# Mutations in a nanobody designed against an HPr family phosphocarrier protein

The target was an HPr family phosphocarrier protein from Eubacteriales: MLEFKVLLNMIEDAKKFVSIASKYNMDIIARNPKSIYEVDASSIMGMFSLDLSDPIIITTNNDELGRKFKTEVKKYIVH

The starting binder was a 122-residue nanobody: QVQLQESGGGLVQAGGSLRLSCAASGTNFIIIFAGWYRQAPGKERELVASINIAGITNYADSVKGRFTISRDNAKNTVYLQMNSLKPEDTAVYYCAVLVVNSRNPYDYSDYWGQGTQVTVSS

Folding the sequences together gives this model.
């Protein structure tokens, strides 16, 4: 299970992130830190229900596809 | 298609207040994100305030404590209450929304208002 943080505080960044996530046949879960509320990263409505002004946590359930996804979204990754 | 109608701008003395409105009309849409942006002459457009579908708000540091964004889902209208206005708040204010098609929530589009002038005199 792969976990990393992204910052999507621009509308176009969030839209692009969702578009990329939608290409992968795996569960990609997004949540705000310190929250139990989880959304599907391929859902634009779900993603915009989060607070995107701060970094959000991404979790994948497939390590092989997750590494490929992480590489494709690397410009949004923060530490 | 969604159409936006902005209103509420104008000329006001420093320390005064204005309330901007952005009414969205159309069929089969849900507003999932709304923002007020402003652009002063010679400056880049900046986000002033935003509200998402969950009601989470964000503000530019320069307006925190003075401006309040809100929405009325029954009227599909977004508001910006601007208090304690300063001359540096002078700009054209734009409403922008991201909507999803209520019959297909993976179908989304963003729309922009035409802009309304806010002028704060000293």
């Amino acid at each position: 299970m792969l976990e990393f943080k992204v910052l999507l505080n621009m509308i176009e960044d969030a839209k692009k992130f969702v578009s990329i996530a939608s290409k992968y046949n795996m569960d990609i879960i997004a949540r705000n830190p310190k929250s139990i509320y989880e959304v599907d990263a391929s859902s634009i409505m779900g993603m915009f229900s989060l607070d995107l002004s701060d970094p959000i946590i991404i979790t994948t359930n497939n390590d092989e596809l997750g590494r490929k996804f992480k590489t494709e979204v690397k410009k949004y990754i923060v530490h | 298609q969604v159409q936006l109608q902005e209103s509420g701008g104008g000329l006001v003395q420093a320390g005064g207040s204005l309330r901007l409105s952005c009414a969205a009309s159309g069929t089969n849409f849900i507003i999932i994100f709304a923002g007020w942006y402003r652009q002063a002459p010679g400056k880049e457009r900046e986000l002033v305030a935003s509200i998402n579908i969950a009601g989470i708000t964000n503000y530019a540091d320069s307006v925190k404590g003075r401006f309040t964004i809100s929405r009325d889902n029954a009227k599909n209208t977004v508001y910006l209450q601007m208090n304690s206005l300063k001359p540096e708040d002078t700009a054209v204010y734009y409403c922008a929304v991201l909507v999803v098609n209520s019959r297909n929530p993976y179908d989304y589009s963003d729309y922009w208002g035409q802009g309304t002038q806010v002028t704060v005199s000293s």

Numbering is sequential along each chain, not by an antibody scheme. All structures and binding effects described here were computed, and none were measured.

The site comprised a nonpolar helical patch (target I11, I44, M45 and F48), the charged E12 and K15 beside it, and a loop carrying L50, D51 and S53. The binder's CDR1 rested on the patch through I32 and F33. CDR2 formed hydrogen bonds with the F48 backbone and the loop, while CDR3 touched the patch and paired binder D110 with target K15. Each mutant was built from the best design so far and compared with it.

## N58H and L98V

Binder N58, in CDR2, hydrogen-bonded to target D51 and S53, while L98, in CDR3, lay against target I44 and F48. Replacing them with histidine and valine was expected to reduce affinity. The mutant could not be placed reliably on the target. Valine may have been too short to reach the patch, but the two effects could not be separated.

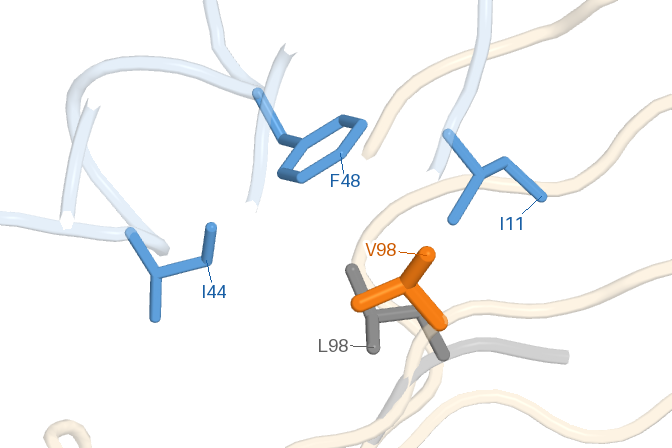
L98V beside target I11, I44 and F48, with the old side chain in gray, the new one in orange and target residues in blue. These views use one predicted model apiece and draw its polar contacts as dashes; a bond that most other predictions lack is treated as absent in the text.

## Y108R

Y108, in CDR3 of the binder, rested against target K15 and I44. With arginine there, predicted affinity fell sharply, and no dependable binding pose emerged. A positive charge next to K15 was a plausible source of repulsion.

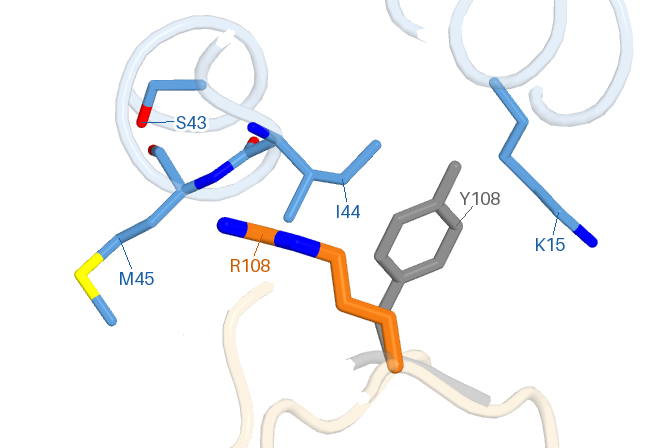
Y108R laid onto the earlier design's pose, near target K15, S43, I44 and M45.

## L98W

Tryptophan replaced the binder leucine that touched target I44 and F48. The mutation was computed to be strongly unfavorable and left the pose uncertain. The large, rigid indole probably did not fit the available space.

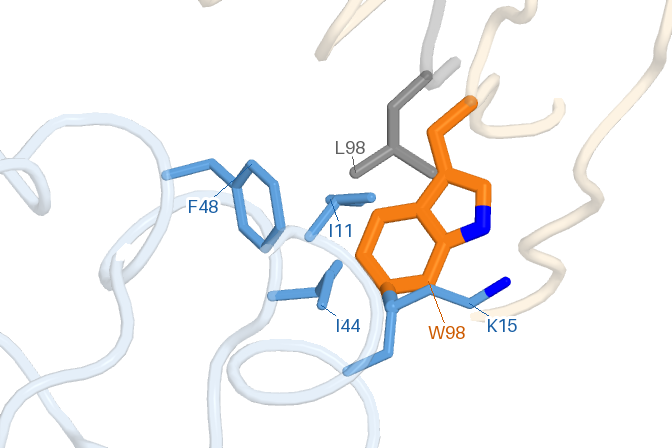
L98W with target I11, K15, I44 and F48.

## N52I and Y108F

Binder N52, in CDR2, hydrogen-bonded to the backbone of target F48 and L50, and Y108 contacted target K15 and I44. Together, N52I and Y108F were expected to hurt greatly, and no reliable complex was obtained. Isoleucine cannot make side-chain hydrogen bonds, a likely cost, although loss of the tyrosine hydroxyl may also have contributed.

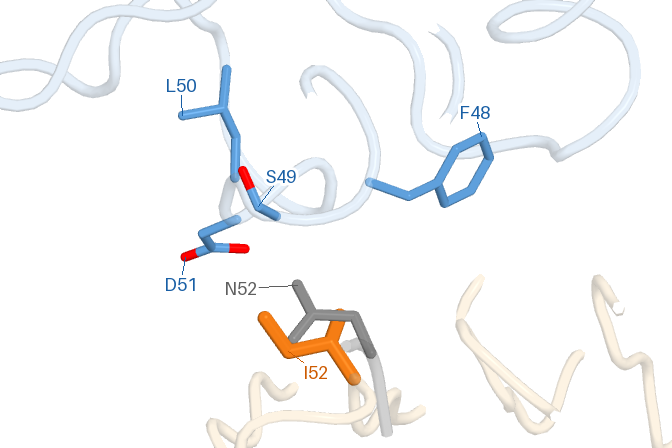
N52I beside target F48, S49, L50 and D51.

## I56L

Binder I56, in CDR2, leaned on target D51. Exchanging it for leucine left predicted affinity essentially unchanged. Leucine made the same contact, suggesting that either branching pattern fitted. The starting sequence remained the best design so far.

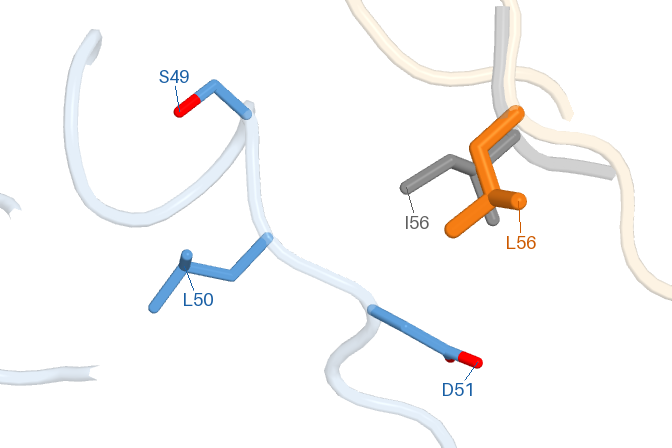
I56L next to target S49, L50 and D51.

## N58P and Y106D

Proline replaced binder N58, the hydrogen-bond partner of target D51 and S53, and aspartate replaced Y106, a CDR3 residue touching target S43. The pair was expected to enhance affinity and was carried forward.

P58 sat against D51 and S53 without hydrogen bonds, whereas D106 had no consistent partner. Elsewhere, binder Y37 reached target M10, and binder D110 touched target I11 and moved away from the like-charged E12. Binder I32 lost contact with target F48. The binder may have settled into a better position, but neither mutation could be credited alone.

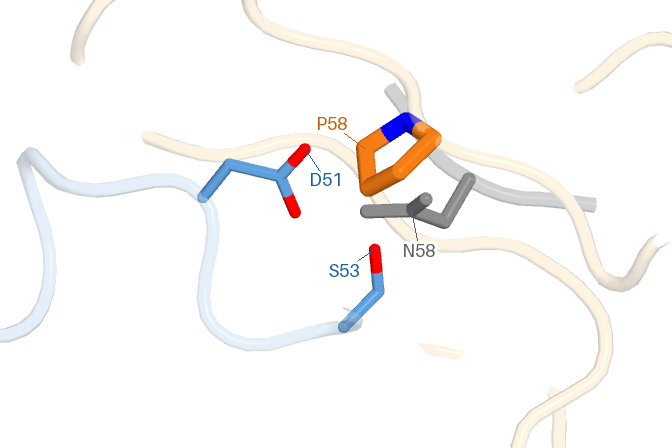
N58P with target D51 and S53.

## L98F

Binder L98, now in contact with target K15, I44 and F48, was changed to phenylalanine. Predicted affinity fell. The ring kept those partners and added target I11, while binder L47 reached target N9 and binder Y108 reached target M45. These gains did not explain the decline; a rigid ring may have fitted only with strain.

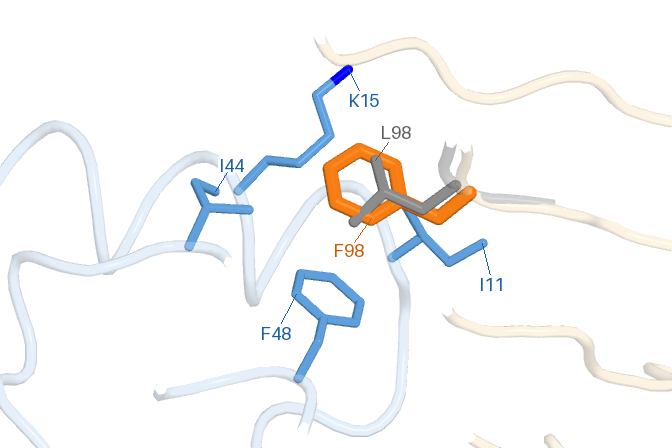
L98F among target I11, K15, I44 and F48.

## I53D

Binder I53, in CDR2, only grazed target M45 and F48. Aspartate at this position was computed to be favorable, and the mutant became the best design so far. D53 made no lasting contact with the target, and binder D110 again lay near target E12, so the contacts did not account for the gain. A polar residue may simply have suited a position that buried little surface.

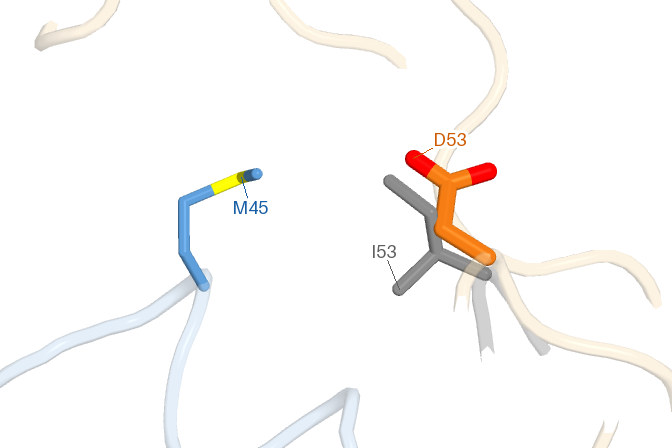
I53D near target M45.

## L98W with D53, P58 and D106 in place

Tryptophan was introduced into the updated binder at L98, which lay against target K15, I44 and F48. A large loss of affinity was again predicted, with no trustworthy pose. The same result in two backgrounds supported a size limit at this position.

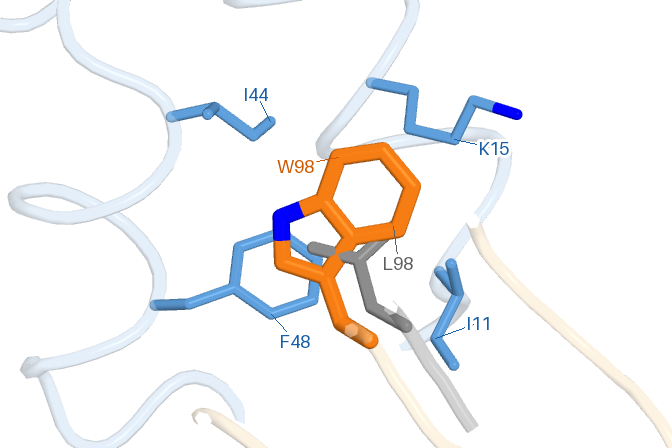
L98W beside target I11, K15, I44 and F48.

## Y108G

Y108G removed the binder side chain that covered target K15 and I44. Predicted affinity held about level, and the mutation was not kept. The G108 backbone hydrogen-bonded to K15, and binder L98 traded target I44 for I11. Binder W112 also reached I11, and Y37 hydrogen-bonded to its backbone. These contacts may have offset the missing ring. The tolerance of glycine suggested that Y108R had suffered from adding arginine more than from losing tyrosine.

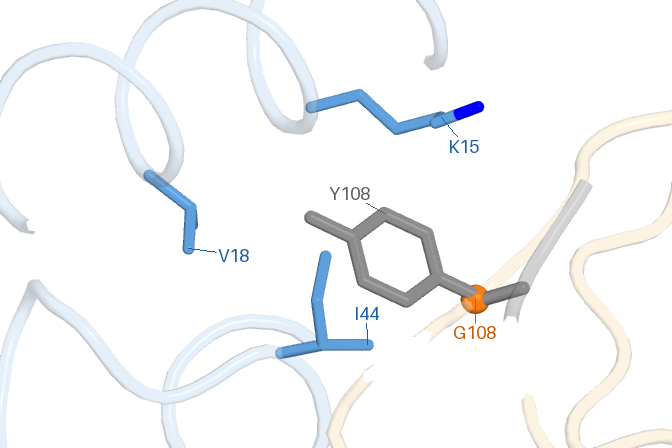
Y108G with target K15, V18 and I44.

## L98M

Methionine replaced binder L98 against target K15, I44 and F48. Predicted affinity rose, making this the best design so far. M98 retained those contacts and extended to target I11. Binder A96 and W112 also met I11, and Y37 hydrogen-bonded to its backbone, while binder D110 lost its packing against K15.

Phenylalanine had touched the same target residues with the opposite outcome. The likely difference was that a slender, flexible chain could span the patch without the crowding caused by a ring.

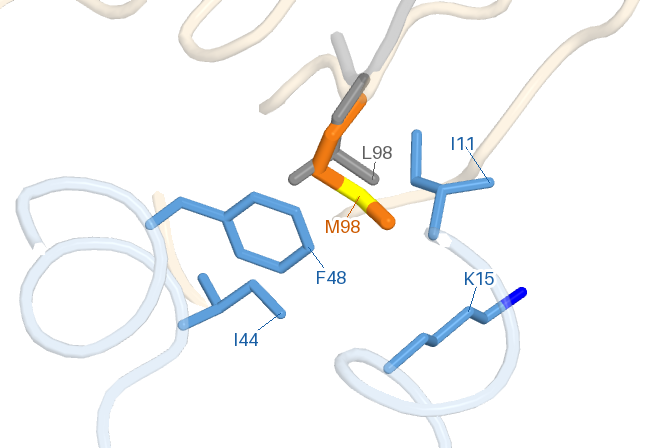
L98M among target I11, K15, I44 and F48.

## D53I and A96G

Binder D53, which had no regular target partner, reverted to isoleucine, and A96, a CDR3 residue touching target I11, became glycine. The combination was computed to be unfavorable. I53 and G96 only brushed target M45 and I11, respectively. Binder M98 lost target I11 and I44, and Y37 lost its hydrogen bond to I11, although D110 regained packing against target K15. Looser packing around I11 was a possible cause, but neither mutation was isolated.

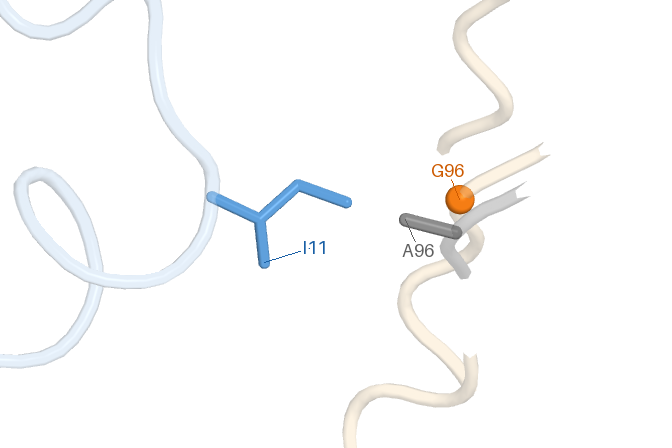
A96G next to target I11.

## D53I and Y108G

The same reversion at binder D53, which lay clear of the target, was paired with glycine at Y108, which touched target K15 and I44. This was expected to neither help nor hurt. I53 skimmed target M45, and G108 kept only faint contact with K15 and I44. The benefit of D53 therefore appeared to depend on the surrounding sequence.

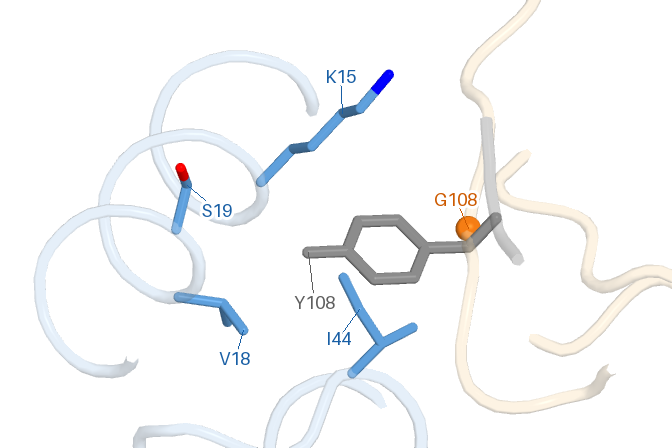
Y108G near target K15, V18, S19 and I44.

## A96G and P105F

Binder A96 contacted target I11, and P105, also in CDR3, lay just within reach of target I44. Mutating them to glycine and phenylalanine was computed to be about neutral. F105 settled against target M45. Both G96 and M98 had less contact with I11, but binder Y37 now packed against it, which may have compensated.

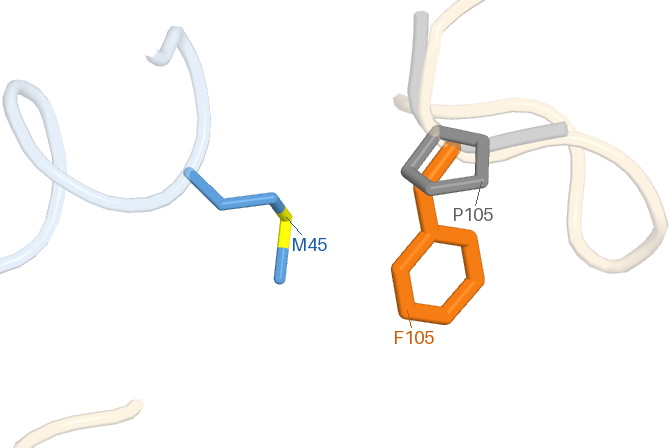
P105F beside target M45.

## V100L and Y108I

Binder V100, in CDR3, sat against target M45, and Y108 against target K15 and I44. With leucine and isoleucine in their places, predicted affinity dropped steeply. L100 made no stable contact, and I108 scarcely reached I44. Binder Y37 and N52 lost their hydrogen bonds to the backbone of target I11 and L50, respectively, and binder I56 left target D51. Such scattered losses suggested that the whole binder had shifted, though either mutation could have been responsible.

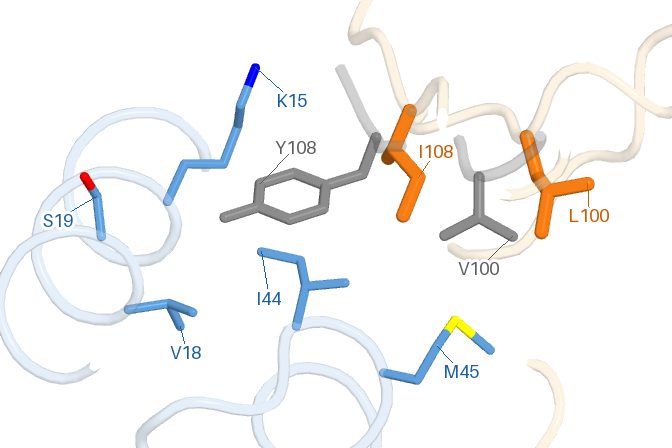
Y108I and V100L with target K15, V18, S19, I44 and M45.

## I56M and Y108R

Methionine replaced binder I56, then touching target L50 and D51, and arginine replaced Y108 beside target K15 and I44. The pair was expected to reduce affinity severely, and the pose was unresolved. Y108R alone had behaved similarly, making it the likelier cause and leaving the effect of I56M unknown.

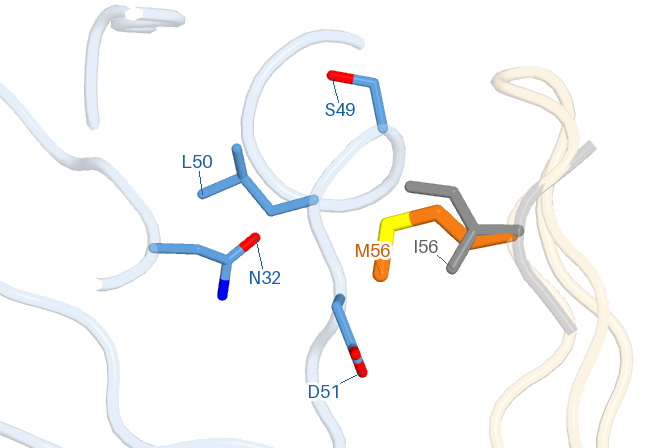
I56M laid onto the earlier design's pose, near target N32, S49, L50 and D51.

## P105F

Binder P105, in marginal contact with target I44, was changed to phenylalanine on its own. Predicted affinity showed no clear change, and proline was retained. The ring again met target M45, but this contact apparently brought no net benefit.

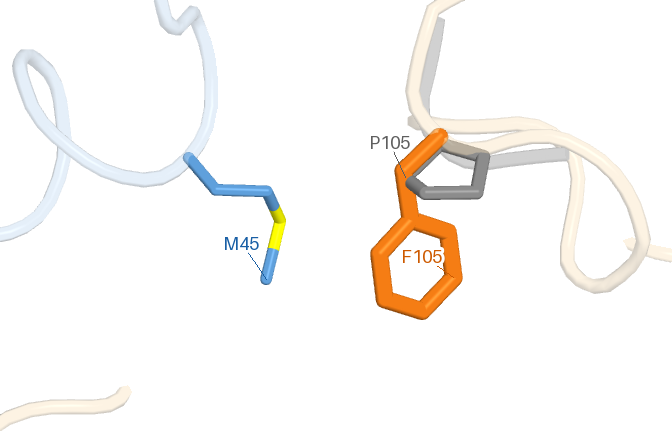
P105F against target M45.

## Final design

The best design overall carried I53D, N58P, L98M and Y106D. It had a confidently modelled interface and was predicted to bind far better than the starting nanobody.

Its sequence was: QVQLQESGGGLVQAGGSLRLSCAASGTNFIIIFAGWYRQAPGKERELVASINDAGITPYADSVKGRFTISRDNAKNTVYLQMNSLKPEDTAVYYCAVMVVNSRNPDDYSDYWGQGTQVTVSS

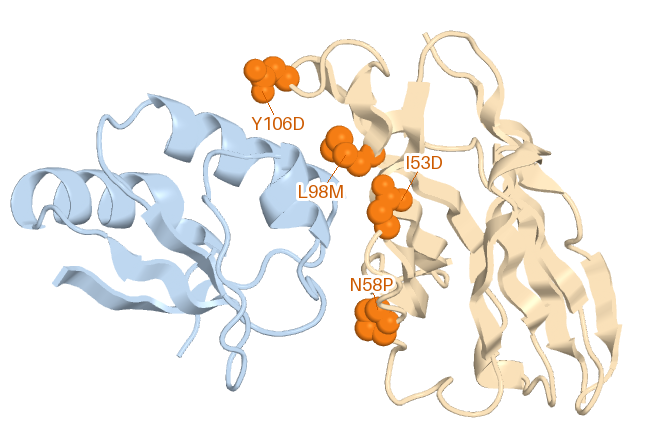
The final complex, with the target in pale blue, the binder in pale orange and side chains that differ from the start as orange spheres.

## What the predictions favored at this site

The predictions favored nonpolar coverage of target I11, I44, M45 and F48, supplied by binder I32, F33, A96, M98 and V100. Position 98 did best with flexible methionine, ahead of leucine. Framework residues Y37, R45 and W112 extended the interface over target N9 to E12, and binder D110 formed a salt bridge with target K15.

In CDR2, the favored design kept N52 for hydrogen bonds to the backbone of target F48, S49 and L50. Isoleucine or leucine served at position 56. Proline at 58 was favored together with aspartate at 106, and aspartate at 53 helped in the background where it was introduced.

The predictions argued against aromatic rings at binder position 98, especially tryptophan, and against arginine at 108 near target K15, where tyrosine and glycine were both tolerated. N52I with Y108F, and V100L with Y108I, were strongly disfavored as pairs. Additional contacts alone did not ensure higher predicted affinity, as L98F and P105F showed.